# Reading side-chain changes in a minibinder against MMAB

The binder covers a surface of corrinoid adenosyltransferase MMAB where helices rich in charged side chains lie beside a largely hydrophobic loop. It is a minibinder of 77 residues. All structures and binding outcomes described here are computed, not measured.

Target sequence: MDKSKEEQKKKQLKIYTRTGDKGKSSLFTGERRKKDDTIFEALGTTDELSCAVGLAGEFGNDAGHQFMDRLEKIQSLLQDVGSNIATPRTKAQDGKLARTEFPSGSVEELEGWIDEYTEQLPPLTNFILPSGGKTSASLHMARAICRRTERRLVPLVSSGDVDAEVGRYINRLSDFLFTLARFAAMTENKEEKIYRRVKGQDK

Starting binder: GSEEEYQRIKREVEEYFDEMFEADYEEDAERLSQLFDEAFAYIQSDAAKRYVSESERQRWLQRTNNFKLFAGFLAAD

In silico complex, binder last:
């Protein structure tokens, strides 16, 4: 019996509500399926990113790091990212647009933090792999999820449905998480692994 | 002068990042890999070291490494 075809006939928003109550959800719409899928994926990866940042914060706290307040602020801002994504800017009413605006200055704050940690790090001269202890490795997991969130946001920012500042924040956040991962490894006295390209062999 | 050279180098690096961003999905994996290697080398060039602070070059190198880890994984296949 082919139950997947029955779910394709339901309206997407109502199917989410009802399908969620019955277990596995499905997304169908003939004309707007790709955009709704993109929004749903962006919200899902934003949620995953916040979880990964929180996990890295737990490892950081256990290791005695002093940057957990900054990670908490990032998680708060990720709620604001989610609110912006959930309120397509081209379709929402003006009241909702105002209430879901992304705070200005957040990108510059990340840049300042990147500068702060970078000044304390040894020069990066080779490509490094995700490594350097549990705090650093978990920050790299958050970085990777952040990069996936960014890819989900590209079409939404391009269409104007998500504010460009949100896209800039997520892009910069992945750079911050990279820098902080290096900082965590350094302060824990853990070695970061360098990847070396395998040179092609003569045949 | 110095500021003109700095702005030229900054624009070149920004062009590398723009190309990486535009090409990182399902474009040309070999081209994307070449862009990462070229950007990493350019940022460490004598010209860049002369006109750009170590701090800014380090941020660019970290960003290049971050791009390569994700985009290199997806583009290599």

The binder's fourth helix supplies most of the starting interface, lying between the target loop around F127 and the helical face bearing R143, D175 and F178. Its second helix also meets the loop, and its first reaches target R147, R151 and V154. Each mutant is compared with its parent, the best design up to that point.

## N66Q

Q: What happens when binder N66, in the fourth helix, grows by one methylene to glutamine?

A: The mutant ranks far lower. N66 hydrogen-bonds to target R143, S174 and D175, reaches the S174 backbone and rests against F178. The mutant cannot be placed reliably on the target, but a reasonable inference is that the longer side chain carries its amide out of this closely spaced network.

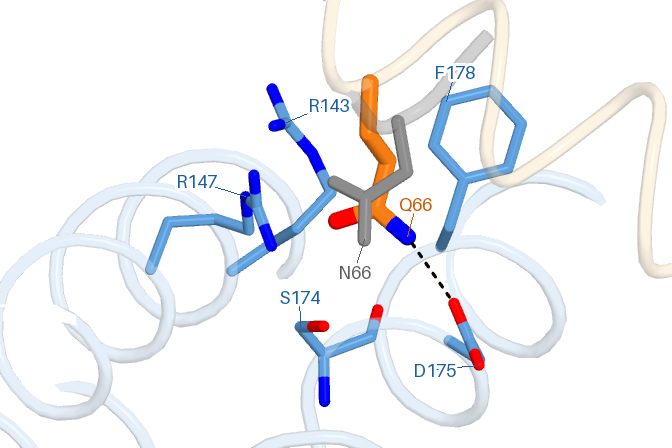
N66Q with target R143, R147, S174, D175 and F178, showing the old side chain in gray, the new one in orange and target residues in blue. The close-ups each come from a single predicted structure, whose polar contacts are dashed; the text follows the consensus of the predictions, so the two can differ.

## N65L

Q: How does leucine, similar in size but nonpolar, fare in place of binder N65?

A: The calculation disfavors it. N65 sits against target F127 and F178 and hydrogen-bonds to the backbone of I128. Leucine's side chain cannot make that bond, which may explain the drop, although the modelled complex is too uncertain to show its contacts.

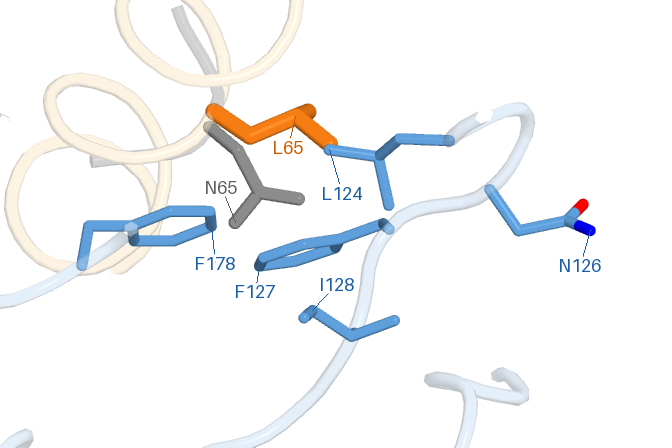
N65L beside target F127, I128 and F178.

## N65Y and K68Y

Q: What if binder N65 and K68, a helical turn apart, both become tyrosine?

A: The pair is strongly disfavored. In the parent, both touch target F127, and K68 lies near the similarly charged R197. No trustworthy arrangement emerges for the mutant. Crowding or loss of the bond to I128 could outweigh any relief of repulsion, but the effects of the two changes cannot be separated.

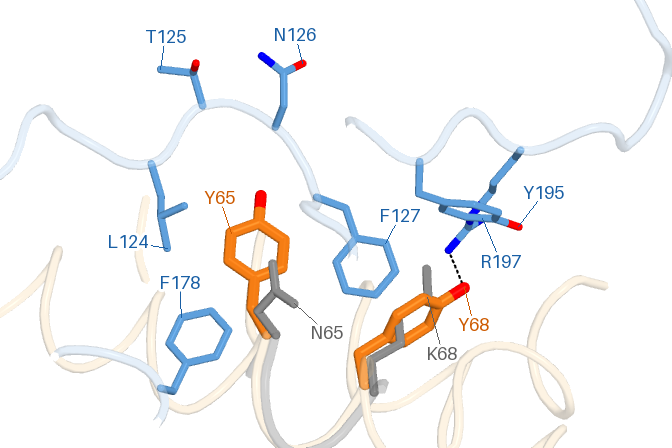
N65Y and K68Y with target F127, F178, Y195 and R197.

## N65D

Q: Aspartate has almost the shape of asparagine. How does it do at binder position 65?

A: It ranks far below the parent, and its placement is uncertain. Asparagine's amide can donate a hydrogen bond to a backbone such as that of target I128, while a carboxylate cannot. Burying a charge beside F127 and F178 probably adds a further cost.

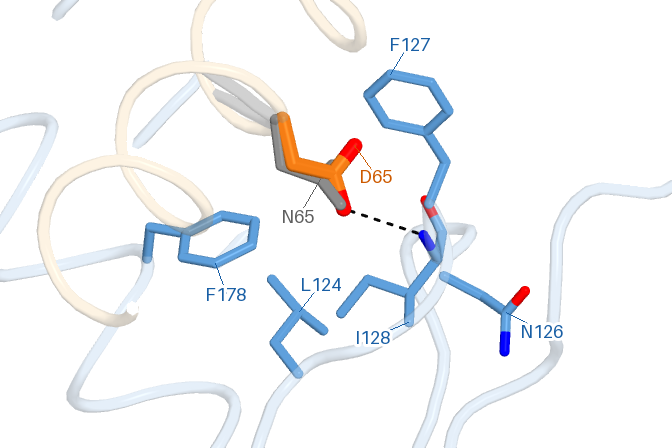
N65D near target F127, I128 and F178.

## N65M

Q: What does a flexible methionine do in place of binder N65?

A: This mutant ranks lower. M65 keeps contact with target F127 and F178 and also lies against L124 and I128, but the backbone hydrogen bond is gone. Taken together, the changes here suggest that a small, neutral amide is worth more than added nonpolar contact.

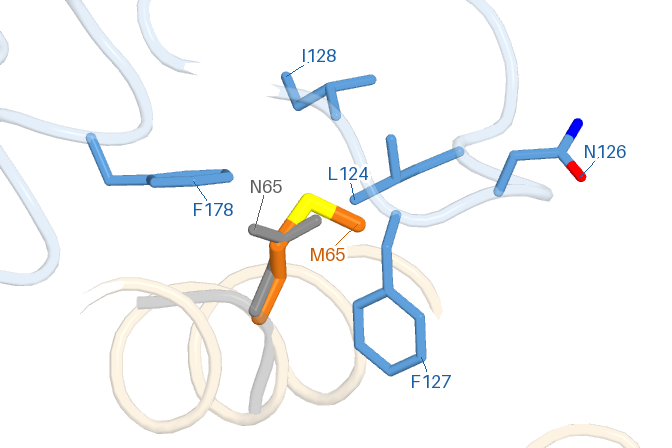
N65M among target L124, F127, I128 and F178.

## R63E

Q: What follows from reversing the charge of binder R63, in the fourth helix?

A: R63E is disfavored by the calculation. Arginine forms a salt bridge with target D175 and a hydrogen bond with N171, despite lying near R172. Glutamate loses both and sets a negative charge against D175, a likely penalty. The salt bridge from binder D37 to target R197 also disappears.

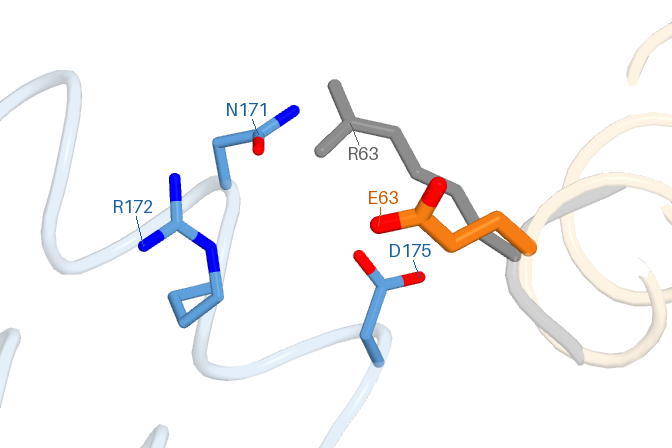
R63E facing target N171, R172 and D175.

## R63H

Q: And if binder R63 becomes histidine?

A: The ranking is about the same, so R63 stays. H63 touches and hydrogen-bonds to target D175, giving up the salt bridge and the N171 bond but avoiding a like charge near R172. A polar partner compatible with D175 seems sufficient.

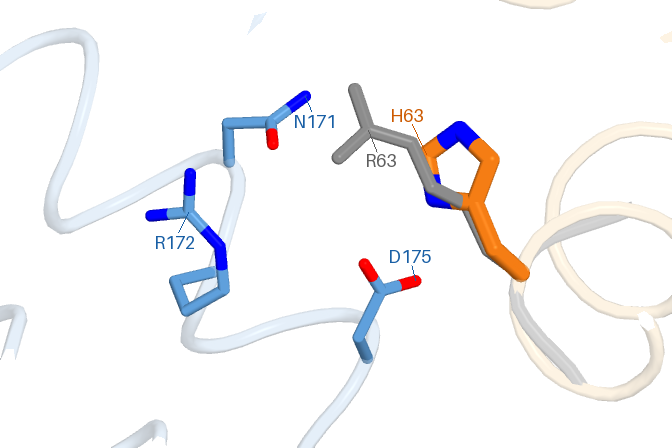
R63H with target N171, R172 and D175.

## T64M

Q: Does it matter if binder T64, in the fourth helix, becomes the longer methionine?

A: The calculation has no clear preference, and T64 is kept. Threonine rests on target F127, whereas methionine only grazes it. Binder R63 and K68 no longer sit close to the positive target R172 and R197, which may offset the reduced packing.

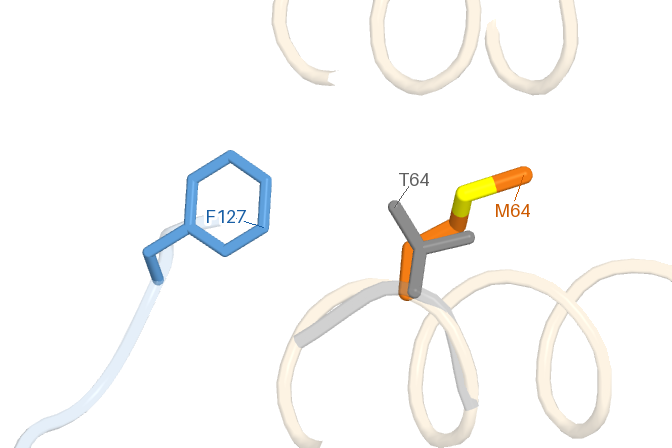
T64M next to target F127.

## F73E

Q: What happens when binder F73, late in the fourth helix, becomes glutamate?

A: The mutant ranks higher and becomes the parent. Phenylalanine has no lasting contact with the target, while E73 forms a salt bridge with R143 and lies against A144. The gain plausibly comes from replacing an idle ring with a charge that complements this arginine-rich patch.

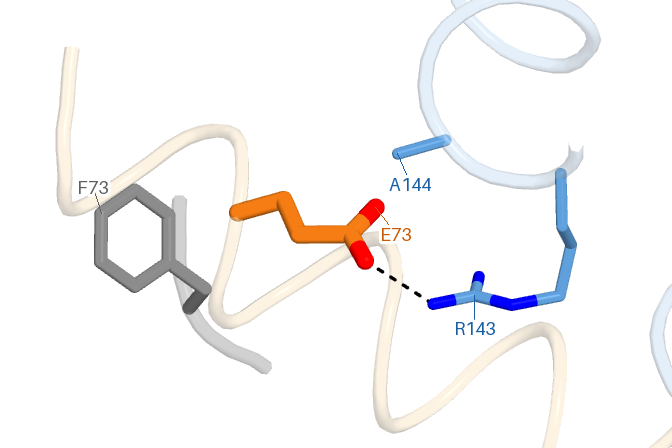
F73E with target R143 and A144, the old binder superimposed on the new pose.

## L61I and E73L

Q: How does the new parent respond when L61 becomes isoleucine and E73 becomes leucine, both in the fourth helix?

A: Together the changes rank lower, so neither is kept. I61 contacts target L124 as leucine does, but L73 loses the R143 salt bridge and finds no stable partner. That loss is the likelier cause, though isoleucine's branching could contribute. The drop comes despite added first-helix contacts: binder D24 with target R147, Y25 with V154, and E27 with R151.

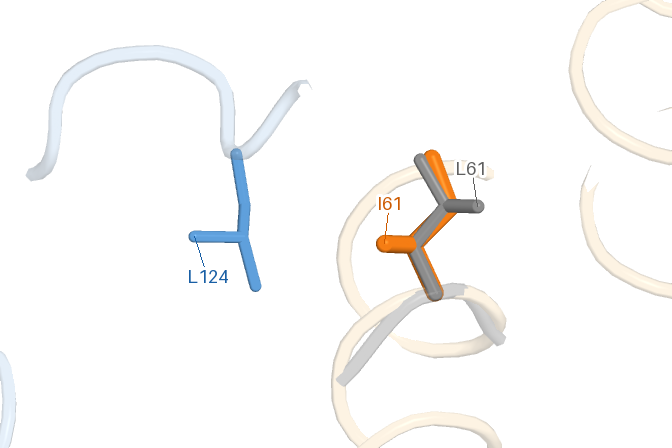
L61I beside target L124.

## F36A

Q: What is the effect of trimming binder F36, in the second helix, to alanine?

A: The calculation favors it, and A36 joins E73 in the parent. Either side chain only brushes target F127, so local contacts do not explain the result. Elsewhere, binder D24 gains a salt bridge with target R147, Y25 meets V154 and E27 meets R151, while binder F67 and F70 lose contact with R147 and R151, respectively. Removing the ring may let the helices settle differently, though similar gains accompany the lower-ranked L61I and E73L pair.

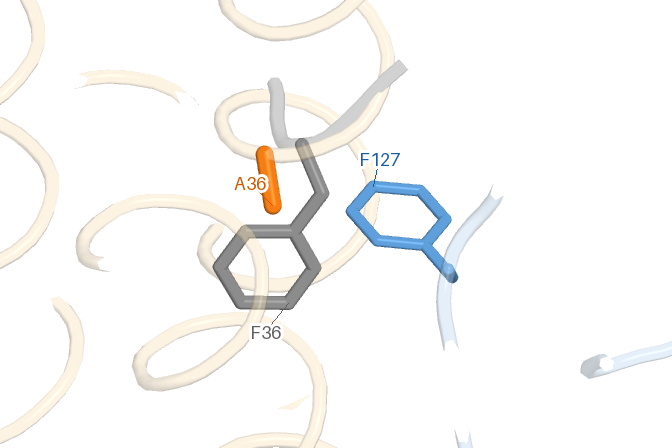
F36A near target F127.

## Q44H

Q: How does histidine compare with glutamine at binder position 44, in the second helix?

A: The two rank about level, and Q44 remains. Glutamine hydrogen-bonds to the backbone of target T125; histidine bonds to that of L124 and leans on T125. Binder Q58 also stops packing against L124. This looks like an even trade between ways of holding the loop.

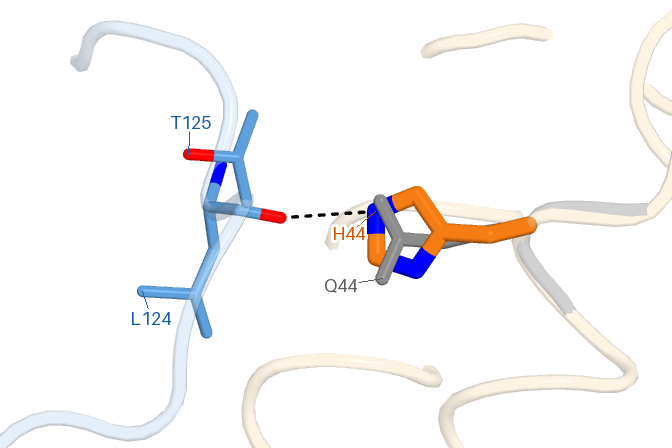
Q44H with target L124 and T125, the old binder superimposed on the new pose.

## Q62A

Q: What if binder Q62, in the fourth helix, is shortened to alanine?

A: The ranking hardly moves, and the parent keeps Q62. Glutamine hydrogen-bonds to target T118, T179 and R182, while alanine retains only the contact with F178. The contacts do not explain this tolerance. Perhaps those bonds only just repay the cost of taking the polar groups out of water.

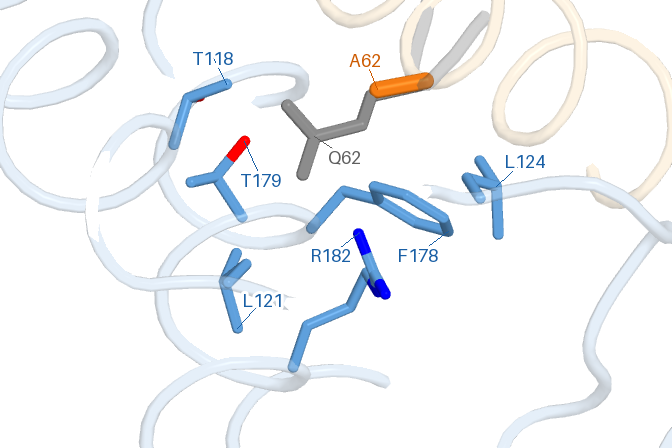
Q62A among target T118, F178, T179 and R182.

## S55L and F70A

Q: What comes of changing binder S55 to leucine and F70 to alanine, far apart along the fourth helix?

A: The combination ranks higher, and both changes are carried forward. Serine has no persistent target contact, whereas L55 lies against D115, T118 and E119, presumably using the carbon portions of these polar side chains. A70 still touches target R147. Binder Y25 gains contact with target P155 and N66 with R147, while binder E27 leaves R151 and D24 approaches the like-charged target E150. Leucine's new packing is a plausible cause, but neither change is tested alone.

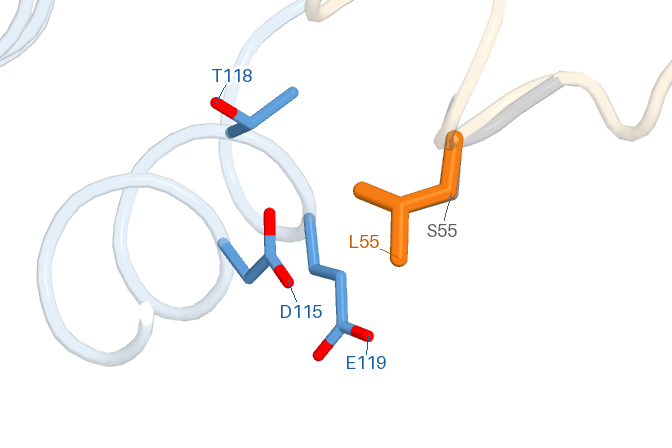
S55L against target D115, T118 and E119.

## D37V and T64W

Q: How does the binder fare with valine for D37 in its second helix and tryptophan for T64 in its fourth?

A: The calculation disfavors this mutant, and the parent stands. D37 by now only skims target F127 and R197, and valine keeps just the faint F127 contact. Despite its size, W64 touches F127 less than threonine does. Binder N66 also loses its bond to the target S174 backbone, and both N66 and A70 lose contact with R147. The fourth helix may have shifted, though either change could be responsible.

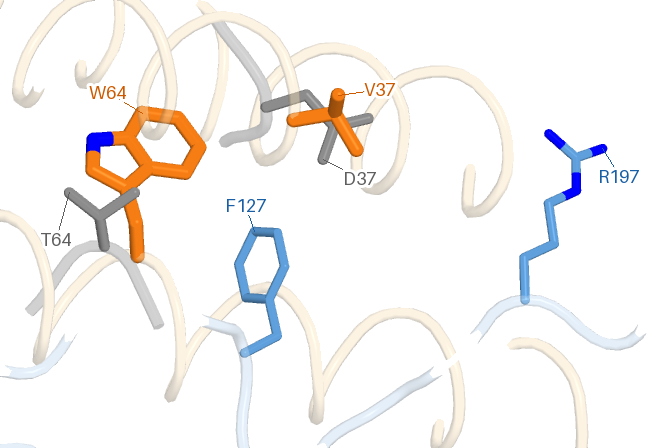
D37V and T64W with target F127 and R197.

## The design with F36A, S55L, F70A and F73E

The best design overall carries these four changes. It ranks far higher than the start, and its interface is predicted with confidence.

Final binder: GSEEEYQRIKREVEEYFDEMFEADYEEDAERLSQLADEAFAYIQSDAAKRYVSELERQRWLQRTNNFKLAAGELAAD

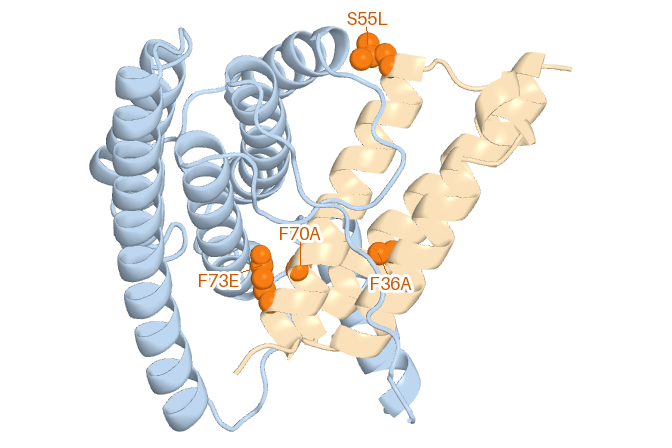
The final complex, with the target pale blue, the binder pale orange and the side chains changed by F36A, S55L, F70A and F73E as orange spheres.

## What this target wants from a binder

The predictions favor small, neutral amides at the center of the binder's fourth helix: N65 for the target I128 backbone, and N66 for R143, S174 and D175. Nearby, they favor glutamate at binder position 73 to pair with target R143, and accept arginine or histidine at 63 opposite D175.

Around this center, binder F40, L61, T64 and L69 cover the target loop, while D24 pairs with target R147 and R151. Their roles rest mainly on modelled contacts. Alanine is favored at binder position 36, as is leucine at 55 together with alanine at 70. Position 44 tolerates histidine, 62 alanine and 64 methionine.

The predictions argue against lengthening N66, putting a hydrophobic or acidic side chain at 65, or facing target D175 with another acid. They also disfavor the pairs N65Y with K68Y, L61I with E73L, and D37V with T64W. At the center of this site, well-placed polar groups are expected to serve binding better than added hydrophobic bulk.